# Reading an antibody interface, mutation by mutation

The starting design is an antibody Fv modelled against the helices and loops of a Clostridia target, a ribosomal protein eL8/eL30/eS12/Gadd45 domain-containing protein. All structures and binding effects here are computed estimates that experiments would have to confirm.

Target: MEIKNNTRLYGMLGFAMRAGRVIIGTEIVCSSMSRRGKDSPKLVLVSFTASAGTKKKVLTKSEFYHIDCIVIDIDSGELGRLLGKTYAPTVIAITDERFADEIKRAIGSDNQGGDQ

Starting design: VH: DVQLQESGPSLVKPSQTLSLTCSVTGDSITDGFWSWIRKFPGNRLEYMGYVFPTGHTYYNPSLKSRISITRDTSKNQYYLDLNSVTTEDTATYYCANLWLDYWGQGTLVTVSA VL: DIVLTQSPATLSVTPGNSVSLSCRASQSVYELLHWYQQKSHESPRLLIKYATELESGIPSRFSGSGSGTDFTLSINSVETEDFGMYFCQQYSWFLPTFGGGTKLEIK

Computed backbone of the complex, before any changes:
């Protein structure tokens, strides 16, 4: 596979998944936002292919609970395949601060590449 | 806060298995990410591997056939087993978290006939 | 695997002088390069994370720079407690690796 501007992001998402630090699914992620401690979401990622209603719901709830939420340039089909799923989730959460920080840095590095 | 302490034999004979214990206090190992590192007499550091909360492990390819990292969550301990040691395995062994910001004191293991 | 090459292997310095230590990666590690200090009979201590970010509690005379493959640790006005080993470390591809180290010693 040719190196693309999001190879670092894909690697970190796979790593977080193998570490058991990913919550998958819109309703599960939304219900988890009120959790505290080690199991609480630290970063919410929303596929750009999520509906406008889903994006608004998730962004609004994330803001209320002071959880970083980023819309990512990964369609839900690709996100499902990356996470080893047979379905196409549109929303996931990272529950570990260190993985969340690494993922945010990977997204920032990708954006600095000047992609339109 | 989080403290790590290595324990085990200081002397191991060639061809035997080196077995070390890391005791963790101040946090549960169940949800943590735990690793082993060693420092050779020439001051070279080698990252040996780690274990995840899921039980998944990653090992340095140079050690993959000889290394095993396991946990006992009831004792809040994790372990290193290194099989078929030679004198070249003489080193100070450290336990640490995955991110290497918490380290044990280190324990010197000498492999000698 | 990613090889980190540190230079020089040994650096002799009179306290009060400034020094720079080099770490070169065999391929890009972006900013995922960290610096550790290890004094005699102590465990390694994190100094700089993500190439440039000073760890809490570390004196401001330490600084880091670089990205990609070329990284530098700088110590402005070396103090006697700074002598020891310095290692760079990366984990961009799932298995951390260390550089060979630079020994900082009194001249």
């Amino acid at each position: 596979m040719e190196i693309k501007n999001n190879t670092r992001l894909y690697g970190m998402l796979g790593f977080a998944m193998r570490a058991g630090r990913v919550i998958i699914g819109t309703e599960i992620v939304c219900s988890s936002m009120s959790r505290r401690g080690k199991d609480s979401p630290k970063l919410v990622l929303v596929s750009f292919t999520a509906s406008a209603g889903t994006k608004k719901k998730v962004l609004t709830k994330s803001e209320f609970y002071h959880i970083d939420c980023i819309v990512i340039d990964i369609d839900s089909g690709e996100l499902g395949r990356l996470l080893g799923k047979t379905y196409a989730p549109t929303v996931i959460a990272i529950t570990d601060e260190r993985f969340a920080d690494e993922i945010k840095r990977a997204i920032g590095s990708d954006n600095q590449g000047g992609d339109q | 806060d989080v403290q790590l302490q290595e324990s085990g034999p200081s002397l191991v004979k060639p061809s035997q298995t080196l077995s070390l214990t890391c005791s963790v206090t101040g946090d549960s190992i169940t949800d943590g990410f735990w690793s082993w590192i060693r420092k050779f007499p020439g001051n070279r550091l080698e990252y040996m591997g780690y274990v995840f909360p899921t039980g998944h492990t990653y090992y340095n390819p140079s050690l993959k056939s000889r290394i095993s990292i396991t946990r006992d969550t009831s004792k809040n301990q994790y372990y290193l087993d290194l099989n078929s040691v030679t004198t070249e395995d003489t080193a100070t062994y450290y336990c640490a978290n995955l991110w290497l910001d918490y380290w044990g004191q280190g324990t010197l293991v000498t492999v000698s006939a | 695997d990613i090889v980190l090459t540190q230079s020089p292997a040994t650096l002799s310095v009179t306290p009060g002088n400034s020094v720079s230590l080099s770490c070169r990666a065999s391929q890009s590690v972006y900013e995922l390069l960290h610096w550790y200090q290890q004094k005699s009979h102590e465990s390694p201590r994190l100094l700089i994370k993500y190439a440039t970010e000073l760890e809490s509690g570390i004196p401001s005379r330490f600084s880091g720079s670089g990205s990609g493959t070329d990284f530098t640790l700088s110590i402005n006005s070396v103090e006697t407690e700074d002598f020891g080993m310095y290692f760079c470390q990366q984990y961009s591809w799932f298995l951390p690796t260390f550089g060979g180290g630079t020994k900082l010693e009194i001249k």

Numbering is sequential along each chain. Binder residues carry VH or VL, and all others belong to the target.

VH Y50, VH F52, VH L98 and VL F94 gather around target F15, while VH F33 and VH W99 lie against F99. Acidic side chains form salt bridges: VH D27 with K38, VH D101 with R98, VL E31 with R8, and VL E53 with R105. VL Y50 and VL Y91 hydrogen-bond to E102. Each mutant is compared with the baseline, the best design so far.

## VH CDR1 and the CDR3 loops

Does VH S28N tend to improve or spoil binding?

Prediction: It seems to do neither.

Neither serine nor asparagine keeps a contact with the target. Elsewhere, VH T54 gains packing against A19, while VL Y91 loses its hydrogen bond and packing with E102. These shifts may offset each other. The starting design remains the baseline.

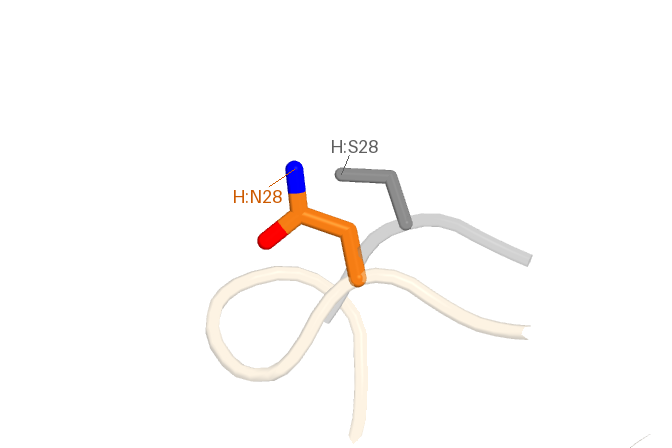
VH S28N, with the old side chain gray and the new one orange; target residues, blue in close-ups, are too distant to appear here. Throughout, dashed lines are the polar contacts of just the one model drawn; only those that persist from model to model count as bonds in the text.

Is the VH D31K/VL F94N mutant a poorer binder than the baseline?

Prediction: Yes, a far poorer one.

VH D31 makes a backbone hydrogen bond to R21 and rests against K38, and VL F94 touches F15. The mutant cannot be placed reliably on the target. Lysine may be repelled by the two basic residues, and asparagine may cover F15 poorly, but their effects cannot be separated.

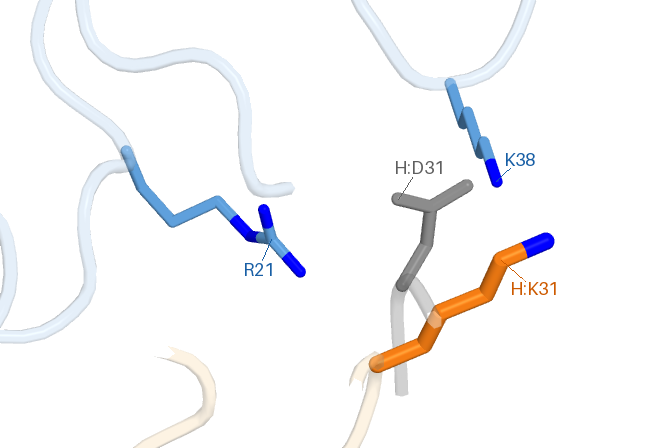
VH D31K beside target R21 and K38.

Is VH D101A positive, negative or null for affinity?

Prediction: Strongly negative, most likely.

Alanine removes the carboxylate that pairs with R98, and no dependable binding arrangement emerges. As this is the only mutation, it suggests that the salt bridge is an important anchor, although the aspartate may also support the loop's shape.

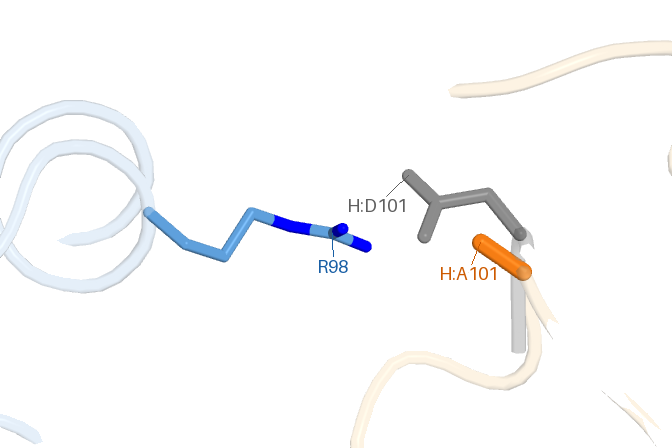
VH D101A beside target R98.

## Around target R8 and R21

What happens to binding if we go with VL L32D?

Prediction: It gets weaker.

The leucine lies against R8. Aspartate could in principle pair with that arginine, but the mutant's placement is too uncertain to show such a bond. In these surroundings, a complementary charge apparently does not make up for the leucine's packing.

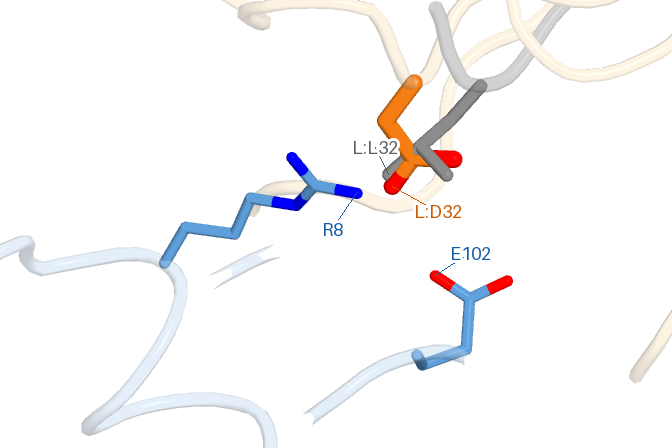
VL L32D with target R8 and E102.

Compared with the baseline, does VH F33E/VL Y91S improve binding?

Prediction: Yes, binding improves.

VH F33 touches A19, R21 and F99. Glutamate keeps the F99 contact and forms a salt bridge with R21, while VH P53 shifts from R21 to A19 and VH T54 joins it there. VL S91 gives up the tyrosine's hydrogen bond and packing with E102. The new charge pair plausibly helps, though neither mutation is tested alone. Both enter the baseline.

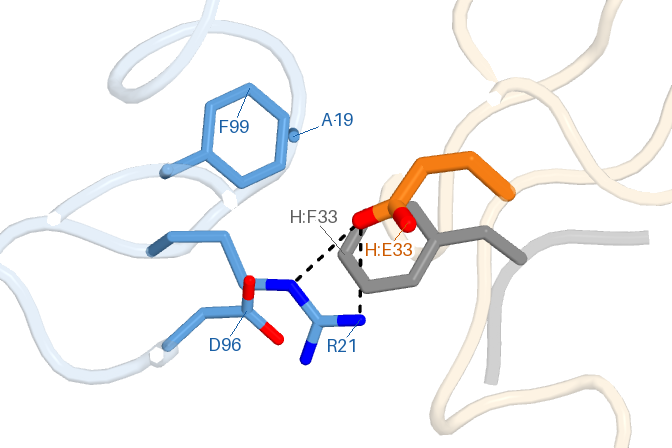
VH F33E among target A19, R21, D96 and F99.

## Around target R18 and K38

Does VH F52Y/VH Y58M tend to improve or spoil binding?

Prediction: It tends to spoil it badly.

In the baseline, VH F52 sits against F15, R18 and A19, and VH Y58 both touches and hydrogen-bonds to R18. The mutant has no trustworthy modelled position. An added hydroxyl may fit poorly in the largely nonpolar patch, and methionine cannot reproduce the tyrosine's hydrogen bond. Either could contribute.

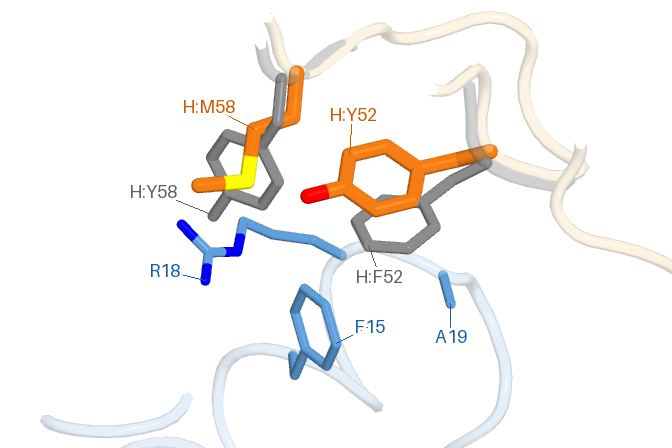
VH F52Y/VH Y58M laid onto the earlier design's pose, with target F15, R18 and A19.

Is VH D31F/VH Y58F a poorer binder than the baseline?

Prediction: Yes, a much poorer binder.

VH D31 now has a salt bridge to K38 as well as its backbone bond to R21. One phenylalanine removes that charge, and the other removes the hydroxyl that VH Y58 offers R18. No reliable complex emerges, perhaps because these basic residues need polar partners.

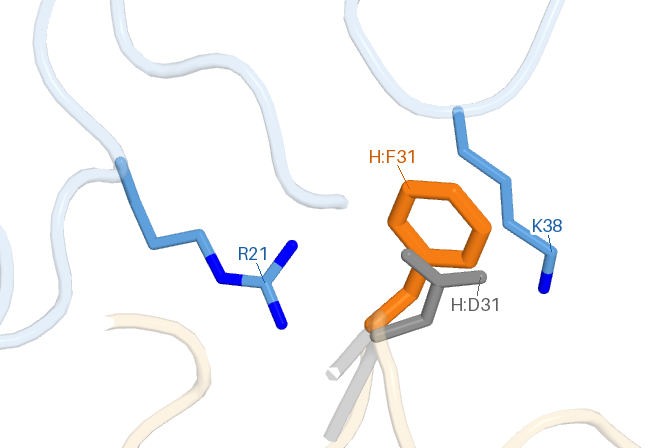
VH D31F beside target R21 and K38.

## The CDR1 loops and their neighbors

How does VL E31D rate for affinity: positive, negative or null?

Prediction: Negative, most likely.

In this baseline, the glutamate only grazes R8, R105 and S109. Aspartate, one methylene shorter, brushes S109 alone, and the bridge from VH D27 to K38 also disappears. Reach may matter even when charge is conserved, though such faint contacts explain little.

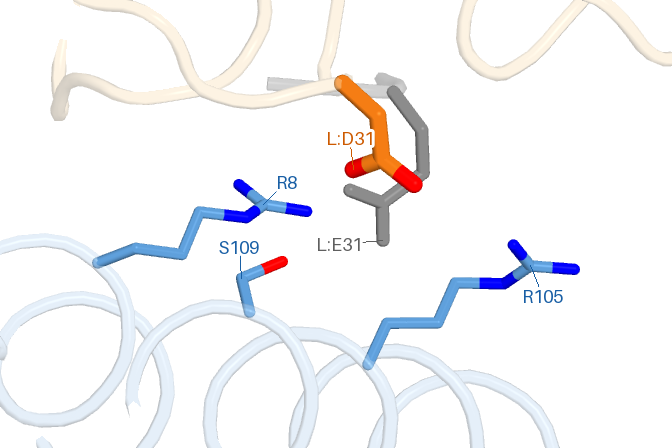
VL E31D with target R8, R105 and S109.

What happens if we make VL L32D in the present baseline?

Prediction: Binding improves.

Aspartate replaces packing against R8 with a salt bridge, despite lying near the similarly charged E102. VL Y30 gains contact with S109, VL W93 with R8, and VL F94 with M12, while VH D27 loses its bridge to K38. The same mutation is unfavorable in the starting design, so its effect depends on VH F33E/VL Y91S. Possibly the smaller VL S91 leaves room for the aspartate to settle. VL D32 joins the baseline.

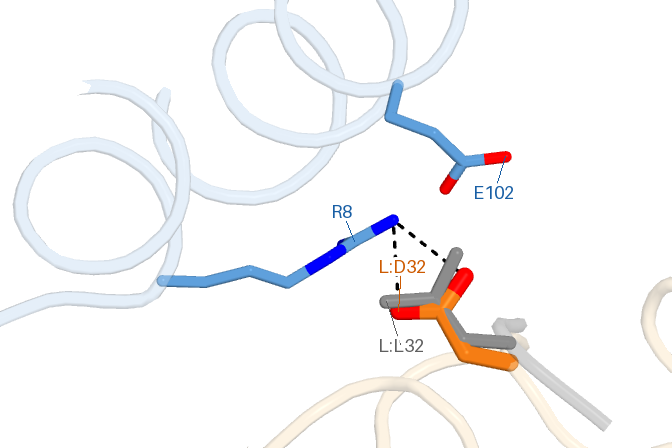
VL L32D alongside target R8 and E102.

Does VH E33F/VL W93D bind better than the baseline?

Prediction: No, binding declines sharply.

The restored phenylalanine touches A19, D96 and F99. It removes an acid from beside D96, but sacrifices the R21 salt bridge. VL D93 loses the tryptophan's packing against T7 and R8, and the recently gained S109 and M12 contacts vanish too. Losses on both chains probably contribute.

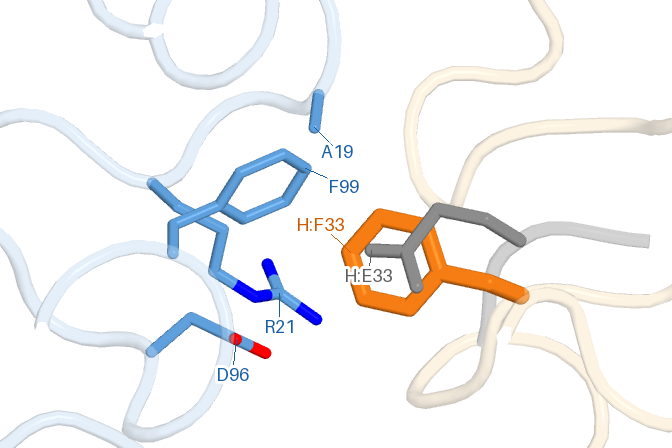
VH E33F among target A19, R21, D96 and F99.

With VL D32 in place, does VL E31D tend to improve or spoil binding?

Prediction: It tends to spoil it severely.

Here the glutamate merely skims S109, yet shortening it leaves the antibody without a convincing placement. The contacts do not explain so large an effect, but the predictions prefer glutamate in both backgrounds.

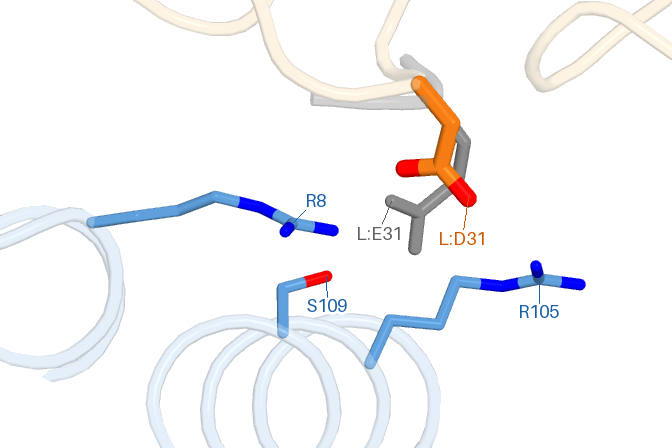
VL E31D laid onto the earlier design's pose, with target R8, R105 and S109.

## VL CDR2 and the helix bearing E102

Is VH G32N/VL Y50V a poorer binder than the baseline?

Prediction: Yes, by a wide margin.

VH position 32 only brushes R21, whether glycine or asparagine. VL V50 keeps contact with R105 but loses the tyrosine's hydrogen bond and packing with E102, and VL E53 loses its bridge to R105. The visible losses are in VL, although replacing a flexible glycine may carry its own cost.

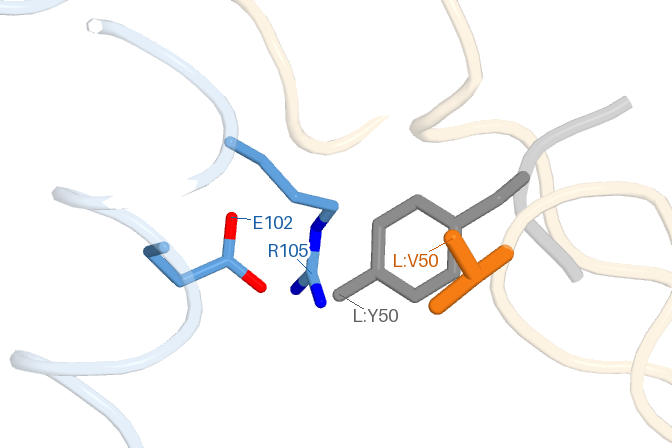
VL Y50V beside target E102 and R105.

Is VL Y50Q positive, negative or null for affinity?

Prediction: Very negative, most likely.

Glutamine can form hydrogen bonds, but it lacks the broad ring that lies across E102 and R105, and the mutant's position is unresolved. Together with the valine mutant, this suggests that the site favors tyrosine's combination of flat surface and well-placed hydroxyl.

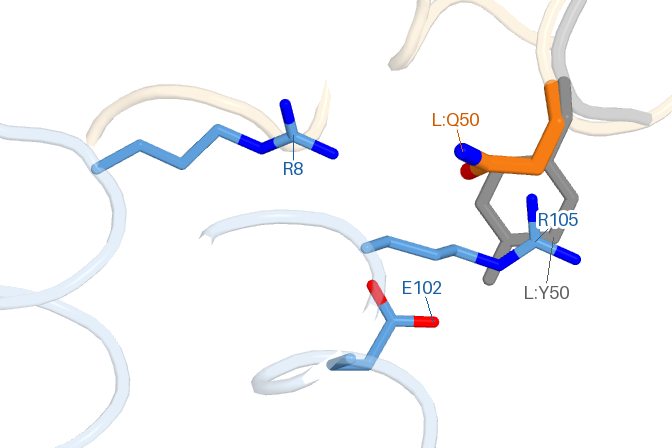
VL Y50Q laid onto the earlier design's pose, with target R8, E102 and R105.

## VH CDR2 and the patch around F15

What happens to binding with VH F52Y alone?

Prediction: It gets much weaker.

Just one hydroxyl is added to the ring that meets F15, R18 and A19, yet no credible complex results. Crowding or burial of an unpaired polar group could be responsible. This mutation could by itself account for the earlier VH F52Y/VH Y58M outcome.

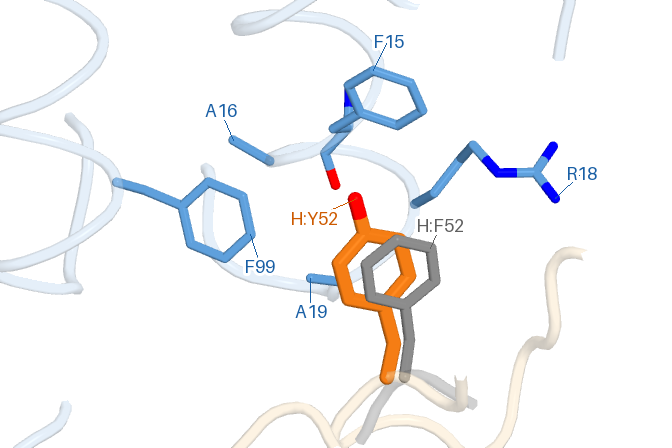
VH F52Y laid onto the earlier design's pose, with target F15, A16, R18, A19 and F99.

Compared with the baseline, does VH F52L improve binding?

Prediction: No, binding declines.

Leucine retains R18 and A19 but loses F15, which VH L98 now touches. VL Y50 also loses packing against E102, and VL F94 against M12. The smaller side chain seems to fit, though in this background the surrounding interface loosens.

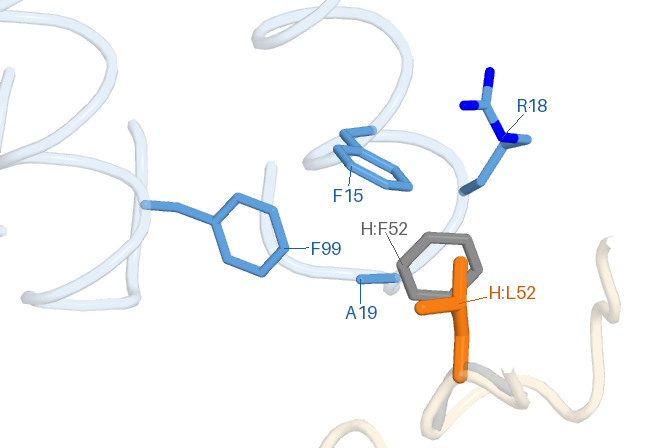
VH F52L with target F15, R18, A19 and F99.

Does VH F52L/VL W93F tend to improve or spoil binding?

Prediction: It tends to spoil it.

This time leucine keeps F15, R18 and A19, and VH L98 again meets F15. However, VL F93 does not hold the tryptophan's contacts with T7 and R8, and VL Y30 leaves S109. Retaining F15 is apparently not enough, and the smaller VL ring offers no rescue.

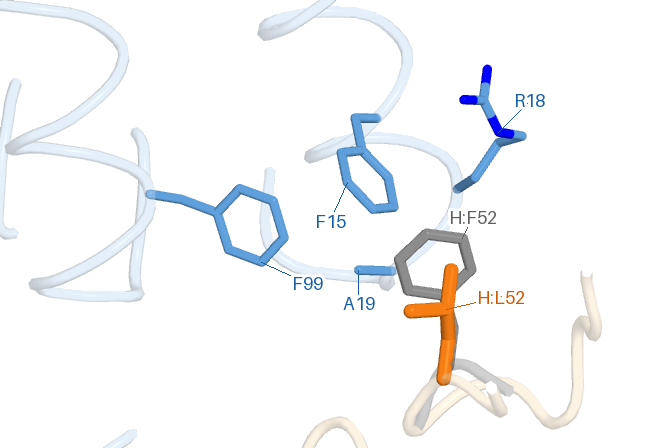
VH F52L in the double mutant, with target F15, R18, A19 and F99.

Is VH F52L/VL D32S a poorer binder than the baseline?

Prediction: No, it is a better binder.

Leucine keeps F15, R18 and A19, with VH L98 also against F15. Serine trades the R8 salt bridge for a hydrogen bond and removes the negative charge near E102, while VL E31 gains packing and a salt bridge with R105. Since VH F52L alone is unfavorable, serine makes the difference in this pairing, perhaps by relieving repulsion. Both mutations enter the baseline.

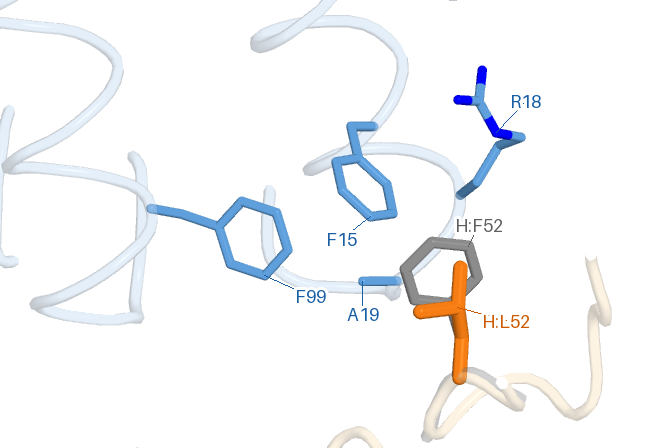
VH F52L near target F15, R18, A19 and F99.

## VL CDR3

How does VL P96A rate for affinity: positive, negative or null?

Prediction: Positive, most likely.

Neither residue makes lasting contact with the target. VL W93 gains G11, while packing is lost between VL Y30 and S109, VL E31 and R105, and VL F94 and F15. These contacts do not clearly explain the gain, but removing proline may let the loop settle differently. The mutation is kept.

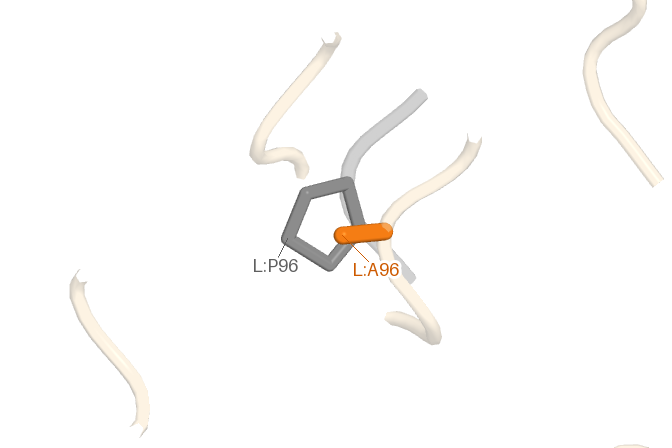
VL P96A, with no target residue near enough to draw.

## The whole interface

The best design overall carries VH F33E/VH F52L/VL L32S/VL Y91S/VL P96A. It is predicted to bind far better than the start, with a confidently modelled interface.

Final design: VH: DVQLQESGPSLVKPSQTLSLTCSVTGDSITDGEWSWIRKFPGNRLEYMGYVLPTGHTYYNPSLKSRISITRDTSKNQYYLDLNSVTTEDTATYYCANLWLDYWGQGTLVTVSA VL: DIVLTQSPATLSVTPGNSVSLSCRASQSVYESLHWYQQKSHESPRLLIKYATELESGIPSRFSGSGSGTDFTLSINSVETEDFGMYFCQQSSWFLATFGGGTKLEIK

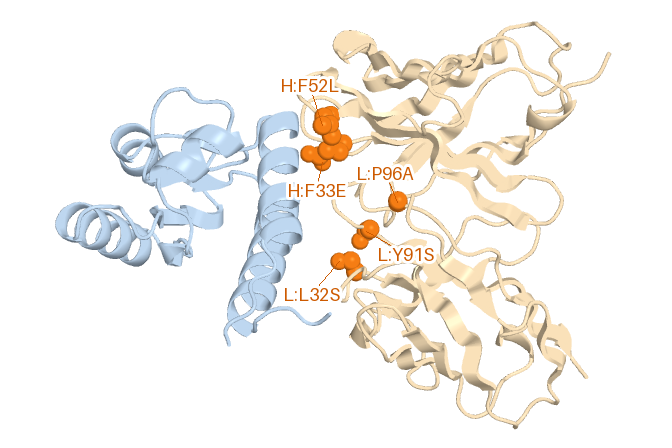
The final complex, with the target pale blue, the binder pale orange and side chains that differ from the start as orange spheres.

The predictions favor nonpolar packing supported by acidic partners for the target's basic residues. VH Y50, VH L52 and VH L98 cover F15, VH W99 lies against R98, F99 and E102, and VL W93 spans T7, R8, G11 and M12. VL Y50 supplies a ring and a hydrogen bond at E102. Among the acids, VH D31 pairs with K38, VH E33 with R21, VH D101 with R98, VL E31 with R8 and R105, and VL E53 with R105.

Some predicted preferences depend on context. VH position 52 accepts phenylalanine, or leucine when accompanied by VL S32. A small polar residue at VL position 32 is favored once VH F33E/VL Y91S is present, although the serine's bond to R8 is not among the final contacts. Alanine is preferred to proline at VL position 96, apparently indirectly.

The predictions argue against tyrosine at VH position 52, shortening VL E31, removing the charge of VH D101, or giving up the ring of VL Y50. On the less direct evidence of double mutants, they also favor keeping VH D31, VH Y58 and VL W93.